# Substitutions in a minibinder against tRNA pseudouridine synthase B

The target is tRNA pseudouridine synthase B from Bacillota.

Target sequence: MKQYNGYLNVYKEKGMTSHDVVFKTRKLLKTKKIGHTGTLDPDAEGVLVLCIGKATKMVEYITDHEKVYEAEVVLGMETDTCDLSGVVTNEKQNIGIIQAVFQKVLEQFSGTISQKPPIYSAIRVNGKKLYHYARNGENVEIPSRLVHISKLSLLEFSEKTQRAIIRVTCSKGTYMRSLCRDIGTALGTYGCMGSLTRHQVGDFLIEEALKLSEIEEKVTEDQLDAHIYPLAYSLDGFKRITATEDGKKFLINGNKLYQWNVVESFDEFKPSEIIRLYDNEKLVGMGKFYFSDDEDGNYVKPSKLL

Starting minibinder: MSYREKQDAIFAKARELAAADGIPAEDTEALIARIVESFGDEPDDDDGETDYLLMIQTIASFQGEEKAAPLKEFLESL

Computed backbone of the complex, before any changes:
């Protein structure tokens, strides 16, 4: 029986849930050890990274990656879901936004911004999901959340249709539906999201993603191994430590690793920083850095061992 | 606790959270049955911790992603 350990870069097609992809992949690979690294809505498409085998211990570290989206902004209407599937709640005729105006407004949404989630979301307020309040017609104050948009570009703008395609590099938990709505609000036209494609999760690119039918072909042809990314892939954004010869036993046992147990200096590490744990050139886990006033000083504590 | 005992504890917590959201009990039981069928009686590794986290991910994917955090906290309390 063939066992896979690593990441699979899946192209989730429109109309599937992220968990449909996970269940189908579990059947294809004959293993339960598959998790996803952040869902896509059924109507969205693009990169869905699956962790397979030992890589399932790495789910949270891949989930924390920045994402790159291309989203369609539809001006002139607002819906209860903040996308085209919802009921129109506001609309404006003859809006006539020109590209230069759209581009100018877009500049307001770069960096750390405050964002209210869509009312039709799974976020809880007072012990109930927001969509519970929406379905029941109940009033609820929707809390704003800070999100980070590191890059925001206009790819296309149609003055005829009043629709745009934007490219967004953002932190986890950023709602593209809210962003599209908020852009429309800033323009004074209303807005909602049309299409959505996830182009990138960390170093996983849409150009390298495989559809489920392609994955099935590779399994049948015994060629899927070439498409499994190694356990260390897309983790270069985390600093590393490497156990010294004497430090290896402490690493293997999941013990605290002090400065004398590792090759790399702790000088540039930040409190609670996530650190890759190496035995020579082999990734063996992930840990966290801790400041300590104790006699032994600062240390890295393993969180996951592979 | 045994592997099965921890599974059952996670499922009991999941039933509680689902009921609070008004999810029909029969839908929750169908989901749990599907999970049990997939994961079986034995962990794949020494601690089974990854199995529990994948079960939690599965529950959250069907019943709401916000359930992941309280289920993980509950698991840690066991």
């Amino acid at each position: 029986m063939k066992q896979y350990n690593g990441y699979l870069n899946v192209y989730k097609e429109k109309g599937m849930t992220s968990h449909d992809v996970v269940f189908k992949t579990r059947k294809l690979l004959k293993t339960k050890k598959i998790g996803h690294t952040g869902t896509l809505d059924p109507d969205a498409e693009g990169v869905l990274v699956l962790c397979i085998g030992k890589a399932t211990k790495m789910v949270e570290y891949i989930t924390d990656h920045e994402k790159v989206y291309e989203a369609e902004v539809v001006l002139g209407m607002e819906t209860d879901t903040c996308d085209l599937s919802g009921v129109v709640t506001n609309e404006k005729q003859n809006i006539g936004i020109i590209q230069a105006v759209f581009q100018k407004v877009l500049e307001q949404f770069s960096g750390t911004i405050s964002q209210k989630p869509p009312i039709y979301s799974a976020i809880r307020v007072n012990g109930k999901k927001l969509y519970h309040y929406a379905r029941n017609g109940e009033n609820v104050e929707i809390p704003s959340r800070l999100v980070h948009i590191s890059k925001l570009s206009l790819l296309e703008f149609s003055e005829k249709t009043q629709r745009a395609i934007i490219r967004v590099t953002c932190s986890k938990g950023t709602y593209m539906r809210s962003l599209c709505r908020d852009i429309g609000t800033a323009l004074g036209t209303y807005g909602c999201m049309g299409s959505l494609t996830r182009h990138q999760v960390g170093d996983f690119l849409i150009e390298e993603a495989l559809k489920l039918s392609e994955i099935e072909e590779k399994v049948t042809e015994d060629q899927l191994d070439a498409h499994i990314y190694p356990l260390a892939y897309s983790l270069d954004g985390f600093k590393r430590i490497t156990a010294t010869e004497d430090g290896k036993k402490f690493l293997i046992n999941g013990n605290k690793l002090y400065q004398w147990n590792v090759v790399e200096s702790f000088d540039e590490f930040k409190p609670s920083e996530i650190i890759r744990l190496y035995d020579n050139e082999k990734l063996v886990g992930m840990g966290k850095f801790y400041f300590s006033d104790d006699e032994d000083g600062n240390y890295v504590k393993p969180s996951k061992l592979l | 606790m045994s592997y099965r005992e921890k599974q059952d504890a996670i499922f009991a917590k999941a039933r509680e959270l689902a009921a609070a959201d008004g999810i029909p009990a029969e839908d929750t039981e169908a989901l749990i049955a599907r999970i049990v069928e997939s994961f079986g009686d034995e962990p794949d590794d020494d601690d089974g911790e990854t199995d529990y986290l994948l079960m939690i991910q599965t529950i959250a994917s069907f019943q709401g992603e916000e359930k992941a955090a309280p289920l993980k906290e509950f698991l840690e309390s066991l």

All structures and binding effects described here are computed predictions rather than measurements.

## Mutant 1

The binder receives tyrosine in place of Arg34, which rests on target Phe23, and leucine in place of Gln57, which lies against target Gly35 and His36 and hydrogen-bonds to the His36 backbone. The mutant ranks far below the starting design, which remains the incumbent. No reliable pose emerges. Leucine cannot make glutamine's side-chain hydrogen bond, but either substitution could be responsible.

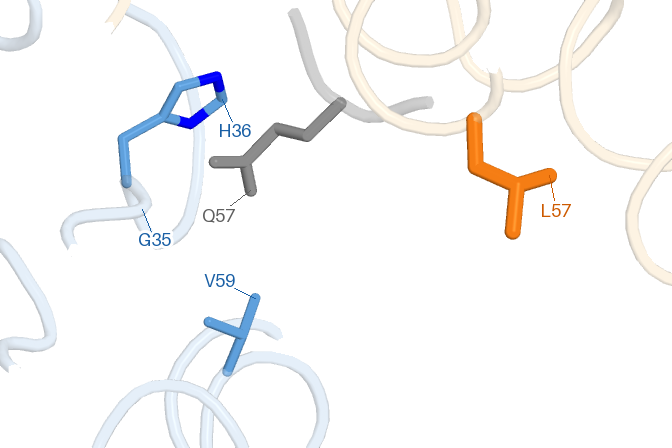
Leucine in place of Gln57, overlaid on the earlier pose near target Gly35, His36 and Val59, with the old side chain gray, the new one orange and target residues blue. The close-ups each come from a single predicted structure, whose polar contacts are dashed; a bond that most other predictions lack is treated as absent in the text.

## Mutant 2

Tyrosine goes in place of Phe39, a second-helix residue that packs against target Lys32 and bonds to it through the backbone. The ranking is essentially unchanged, so phenylalanine stays. Tyrosine keeps both contacts and hydrogen-bonds to target Arg26, while binder Asp21 gains a bond to target Tyr131. Such bonds may barely repay the cost of displacing water.

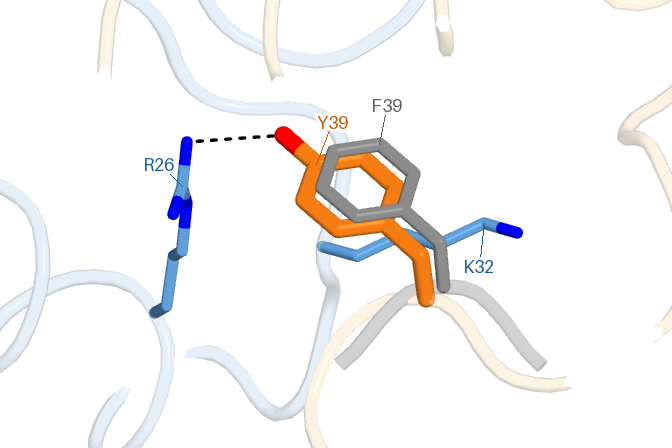
Tyrosine in place of Phe39, beside target Arg26 and Lys32.

## Mutant 3

This mutant has tryptophan in place of Phe62, which touches target His19 and Phe23 from the third helix, and aspartate in place of Glu66, which touches target Ala122 and forms salt bridges with Arg124 and Lys129. It outperforms the incumbent in silico, and both substitutions are kept. Asp66 preserves glutamate's contacts, while Trp62 packs against His19 alone. The broader ring may cover the histidine better, though this pairing cannot assign credit.

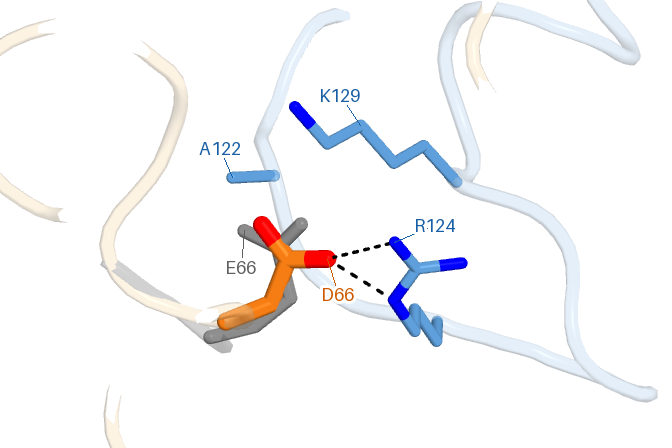
Aspartate in place of Glu66, with target Ala122, Arg124 and Lys129.

## Mutant 4

In the second helix, asparagine is tried in place of Leu31, which only grazes target His19. The mutant ranks level with the incumbent and is set aside. Asn31 hydrogen-bonds to His19, and binder Thr58 gains a backbone bond to the same residue. Polar contact here seems worth no more than leucine's marginal packing.

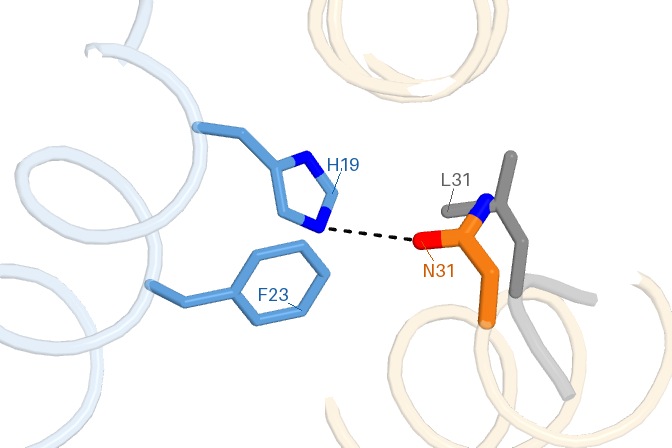
Asparagine in place of Leu31, near target His19 and Phe23.

## Mutant 5

Tyrosine stands in place of Trp62, the binder's ring against target His19. The two designs rank about equally, and tryptophan is retained. Tyr62 reaches both His19 and Phe23 of the target, while binder Asp66 stops packing against target Lys129. Either ring appears adequate, perhaps because each combines a flat face with a polar group.

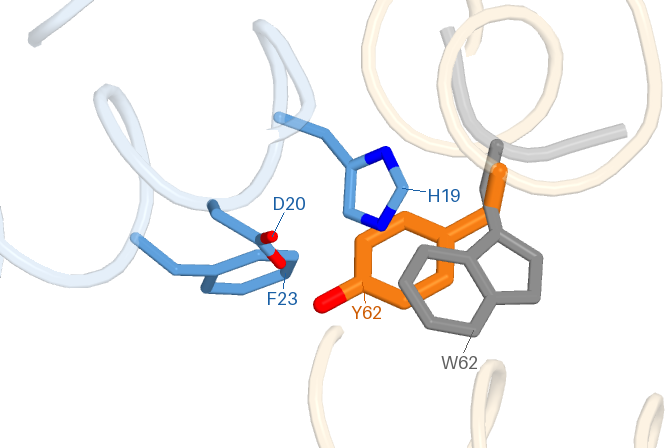
Tyrosine in place of Trp62, with target His19, Asp20 and Phe23.

## Mutant 6

Glutamate comes in place of Gln57, the binder's link to the target His36 backbone, and methionine in place of Lys67, which sits near the like charges of target Arg124 and Lys129. The pair underperforms severely in silico and is dropped. The model finds no dependable pose. Methionine should relieve repulsion, so suspicion falls on glutamate, which lacks the amide's hydrogen-bond donor, although neither substitution is tested alone.

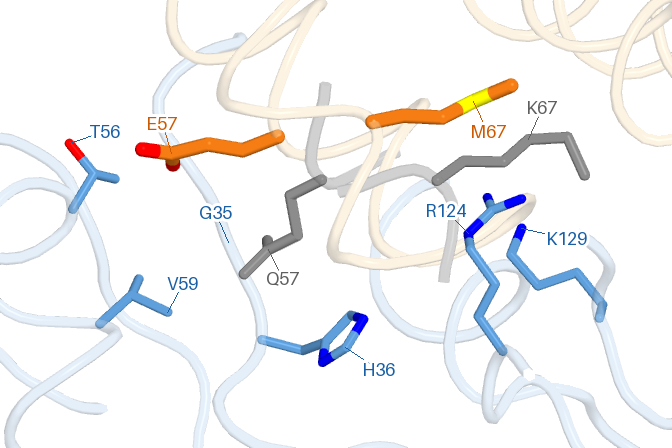
Glutamate in place of Gln57 and methionine in place of Lys67, with target Gly35, His36, Arg124 and Lys129 among the residues drawn.

## Mutant 7

The third helix takes valine in place of Leu53, which brushes target Lys304. This mutant ranks lower, so leucine remains. Val53 has no persistent target contact. So faint a loss explains little, and valine's poorer fit to helices may matter more.

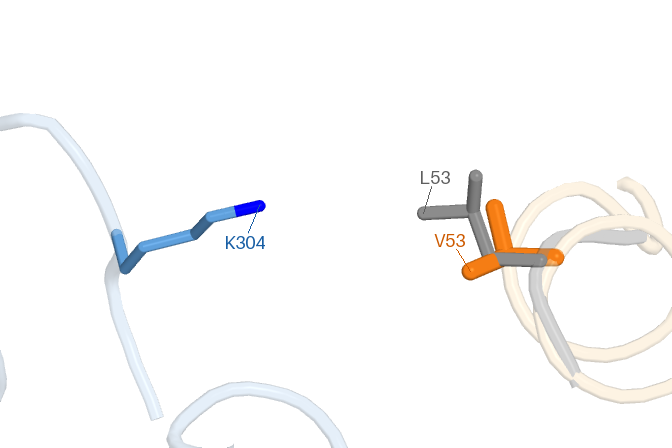
Valine in place of Leu53, near target Lys304.

## Mutant 8

Phenylalanine is introduced in place of Leu31, still barely within reach of target His19. The mutant outperforms the incumbent by a wide margin in silico and succeeds it. Phe31 packs against both His19 and Phe23 on the target helix. Nearby, binder Arg34 gains a salt bridge to target Asp20, and binder Ile35 settles on Phe23. Binder Ser61 loses its bond to target His36, and binder Asp66 its packing on target Arg124. The ring probably fills space that leucine and asparagine leave open.

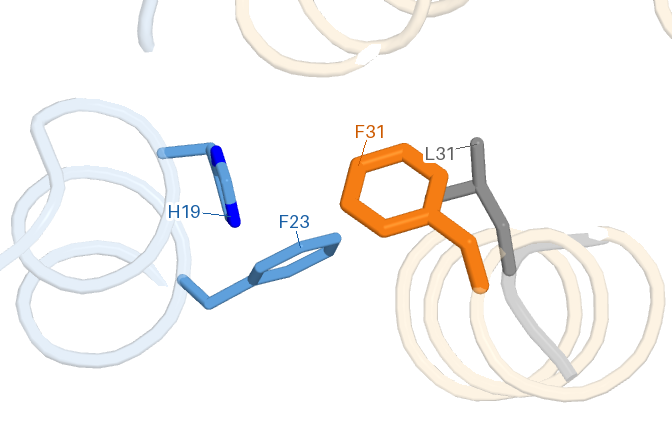
Phenylalanine in place of Leu31, with target His19 and Phe23.

## Mutant 9

Valine in place of Lys6 accompanies arginine in place of Glu76, at positions in the first and last helices with no lasting target contact. The mutant ranks higher and becomes the incumbent. Neither new side chain engages the target. Binder Asp47, however, gains a backbone bond to target Lys33 and a salt bridge to target Lys57, while binder Asp44 stops packing on Lys33. The benefit is presumably indirect and cannot be traced to either substitution.

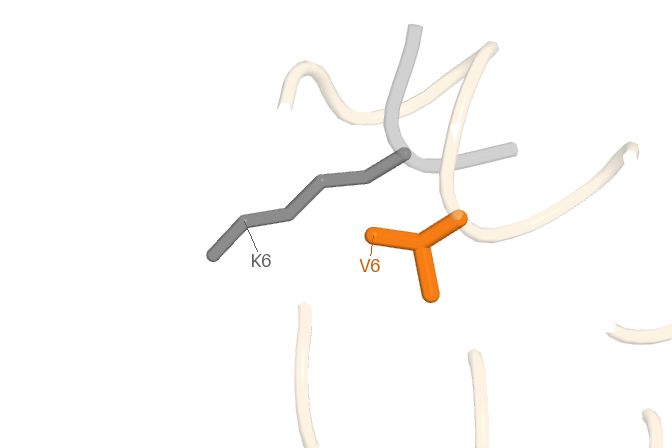
Valine in place of Lys6, with no target residue close enough to draw.

## Mutant 10

The binder carries valine in place of Asp21, which now has no regular target partner, and glutamate in place of Asp51, which packs on target Lys32 and forms salt bridges with Lys32 and Lys33. It ranks far lower, and the incumbent stands. No pose is predicted with confidence. Glutamate's extra length might misplace the charge, but valine could equally disturb the first helix.

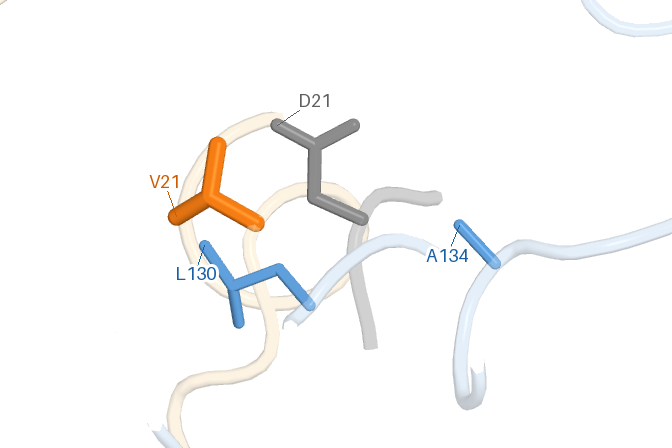
Valine in place of Asp21, overlaid on the earlier pose near target Leu130 and Ala134.

## Mutant 11

Phenylalanine returns in place of Trp62, which packs against target His19. The reversion underperforms heavily in silico and is discarded. Phe62 scarcely reaches the histidine. This isolates a contribution from tryptophan, at least in the present background. Since tyrosine serves equally well in mutant 5, extra reach or a polar group on the ring may be what counts.

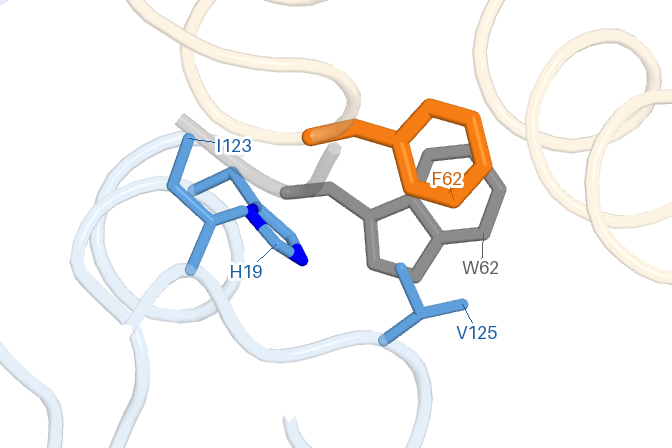
Phenylalanine in place of Trp62, with target His19, Ile123 and Val125.

## Mutant 12

Serine is placed in the first helix in place of Asp21, which holds no steady target contact. The mutant ranks lower, and aspartate stays. Ser21 touches target Tyr133, and binder Asp44 regains packing on target Lys33, so contacts do not explain the decline. Aspartate may support the binder's fold or offer longer-range attraction to basic target residues.

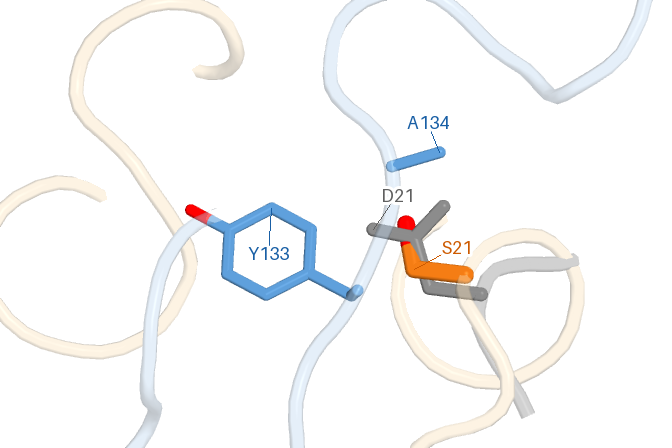
Serine in place of Asp21, near target Tyr133 and Ala134.

## Mutant 13

This mutant combines valine in place of Phe39, which now packs on target Arg26 and Lys32 and bonds to Lys32 through the backbone, with leucine in place of Asp45, a loop residue paired with target Lys33. It underperforms in silico and is not adopted. Val39 retains only the Lys32 packing, and Leu45 has no steady partner. Binder Asp44 shifts from Lys32 to Lys33 and binder Ser38 bonds to Arg26, but binder Tyr3 and Asp47 lose hydrogen bonds to the lysines. Losing either the ring or the charge could account for the result.

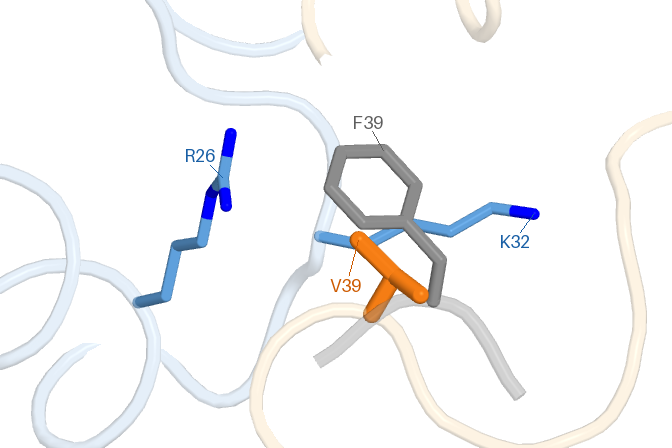
Valine in place of Phe39, beside target Arg26 and Lys32.

## Mutant 14

Methionine goes in place of Phe31, which covers target His19 and Phe23, and phenylalanine in place of Asp51, the partner of target Lys32 and Lys33. The incumbent ranks higher and is retained. Met31 touches only Phe23, and Phe51 merely skims Lys32. Binder Asp47 trades its backbone bond to Lys33 for a salt bridge, while binder Tyr3 loses its bond to Lys32 and binder Phe39 its packing there. Both thinner packing and lost charge pairing are plausible causes.

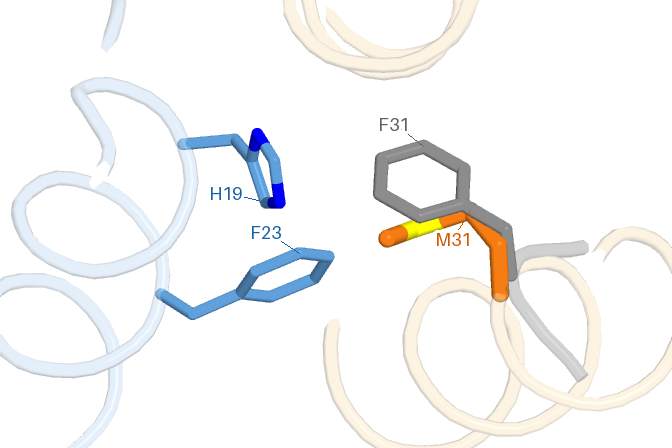
Methionine in place of Phe31, with target His19 and Phe23.

## Mutant 15

Asparagine in place of Asp21, which lacks a stable target contact, is joined by histidine in place of Asp44, a loop residue against target Lys32. The mutant falls far lower in rank and is abandoned. The pose shifts: Asn21 grazes target residues 133 to 135, and His44 touches Lys32 and Lys33. Binder Ile23 and Pro24 meet target Tyr133 and Tyr131, but binder Ile35 leaves target Phe23, and binder Tyr3 and Phe39 lose contacts with Lys32. Peripheral contacts seem a poor exchange for central ones.

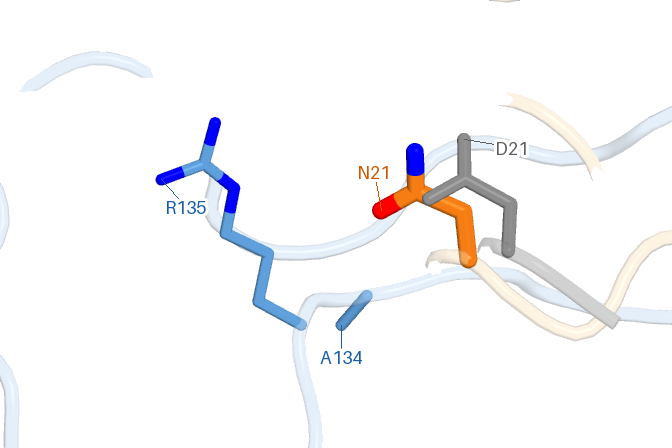
Asparagine in place of Asp21, near target Ala134 and Arg135.

## Mutant 16

The substitutions are leucine in place of Ser38, which lightly contacts target Phe23, Arg26 and Lys32, and alanine in place of Leu54, which packs against target Lys33, Ile34 and Thr56. In silico the mutant underperforms greatly, leaving the incumbent unchanged. No trustworthy pose results. Alanine may leave a cavity, leucine may crowd the interface, or both.

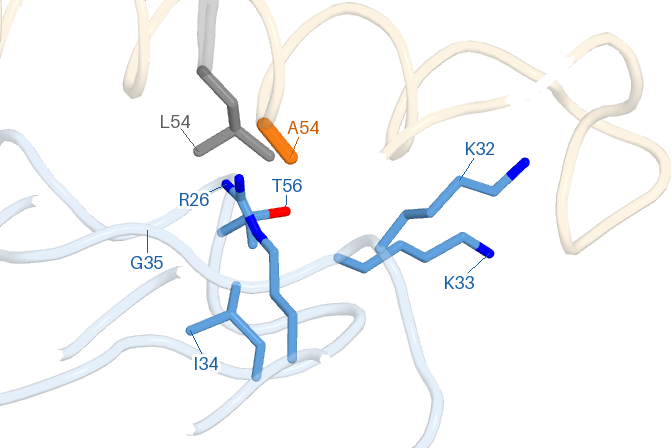
Alanine in place of Leu54, with target Lys33, Ile34 and Thr56 among the residues drawn.

## What the target asks of a binder

The best design is mutant 9, which carries Val6, Phe31, Trp62, Asp66 and Arg76. It ranks far above the start and has a confidently predicted interface.

Final sequence: MSYREVQDAIFAKARELAAADGIPAEDTEAFIARIVESFGDEPDDDDGETDYLLMIQTIASWQGEDKAAPLKEFLRSL

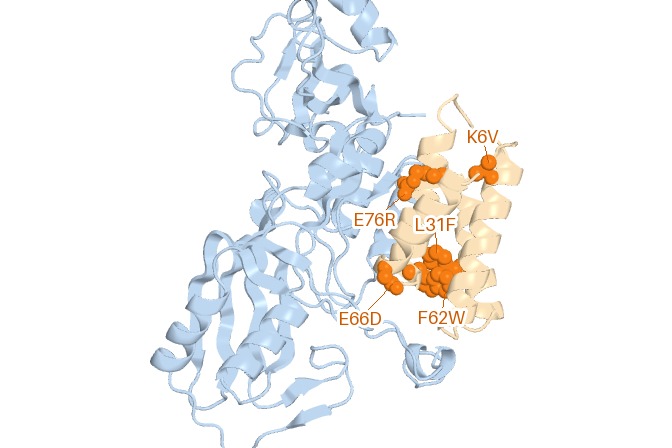
The final complex, with the target pale blue, the binder pale orange and side chains that differ from the start as orange spheres.

The predictions favor aromatic cover for target His19 and Phe23: phenylalanine at binder position 31 and tryptophan at 62, where tyrosine also serves in an earlier background. Binder Arg34, Ile35 and Thr58 complete the packing on Phe23, with Arg34 also pairing with target Asp20.

Around target Lys32, Lys33 and Lys57, the modelled interface relies on binder aspartates 44, 45, 47 and 51, with an aromatic ring at 39. Beside target residues 33 to 36, it uses the hydrophobic bulk of binder Leu54 and the amide of binder Gln57. The case for keeping these is less certain, since it rests largely on contacts and paired substitutions.

The predictions argue against phenylalanine at binder position 62, valine at 53 and serine at 21, and suggest caution in removing acidic side chains near the target's lysines. Added hydrogen bonds alone bring no predicted gain in these mutants, whereas fuller packing on the His19 and Phe23 helix accompanies the clearest one.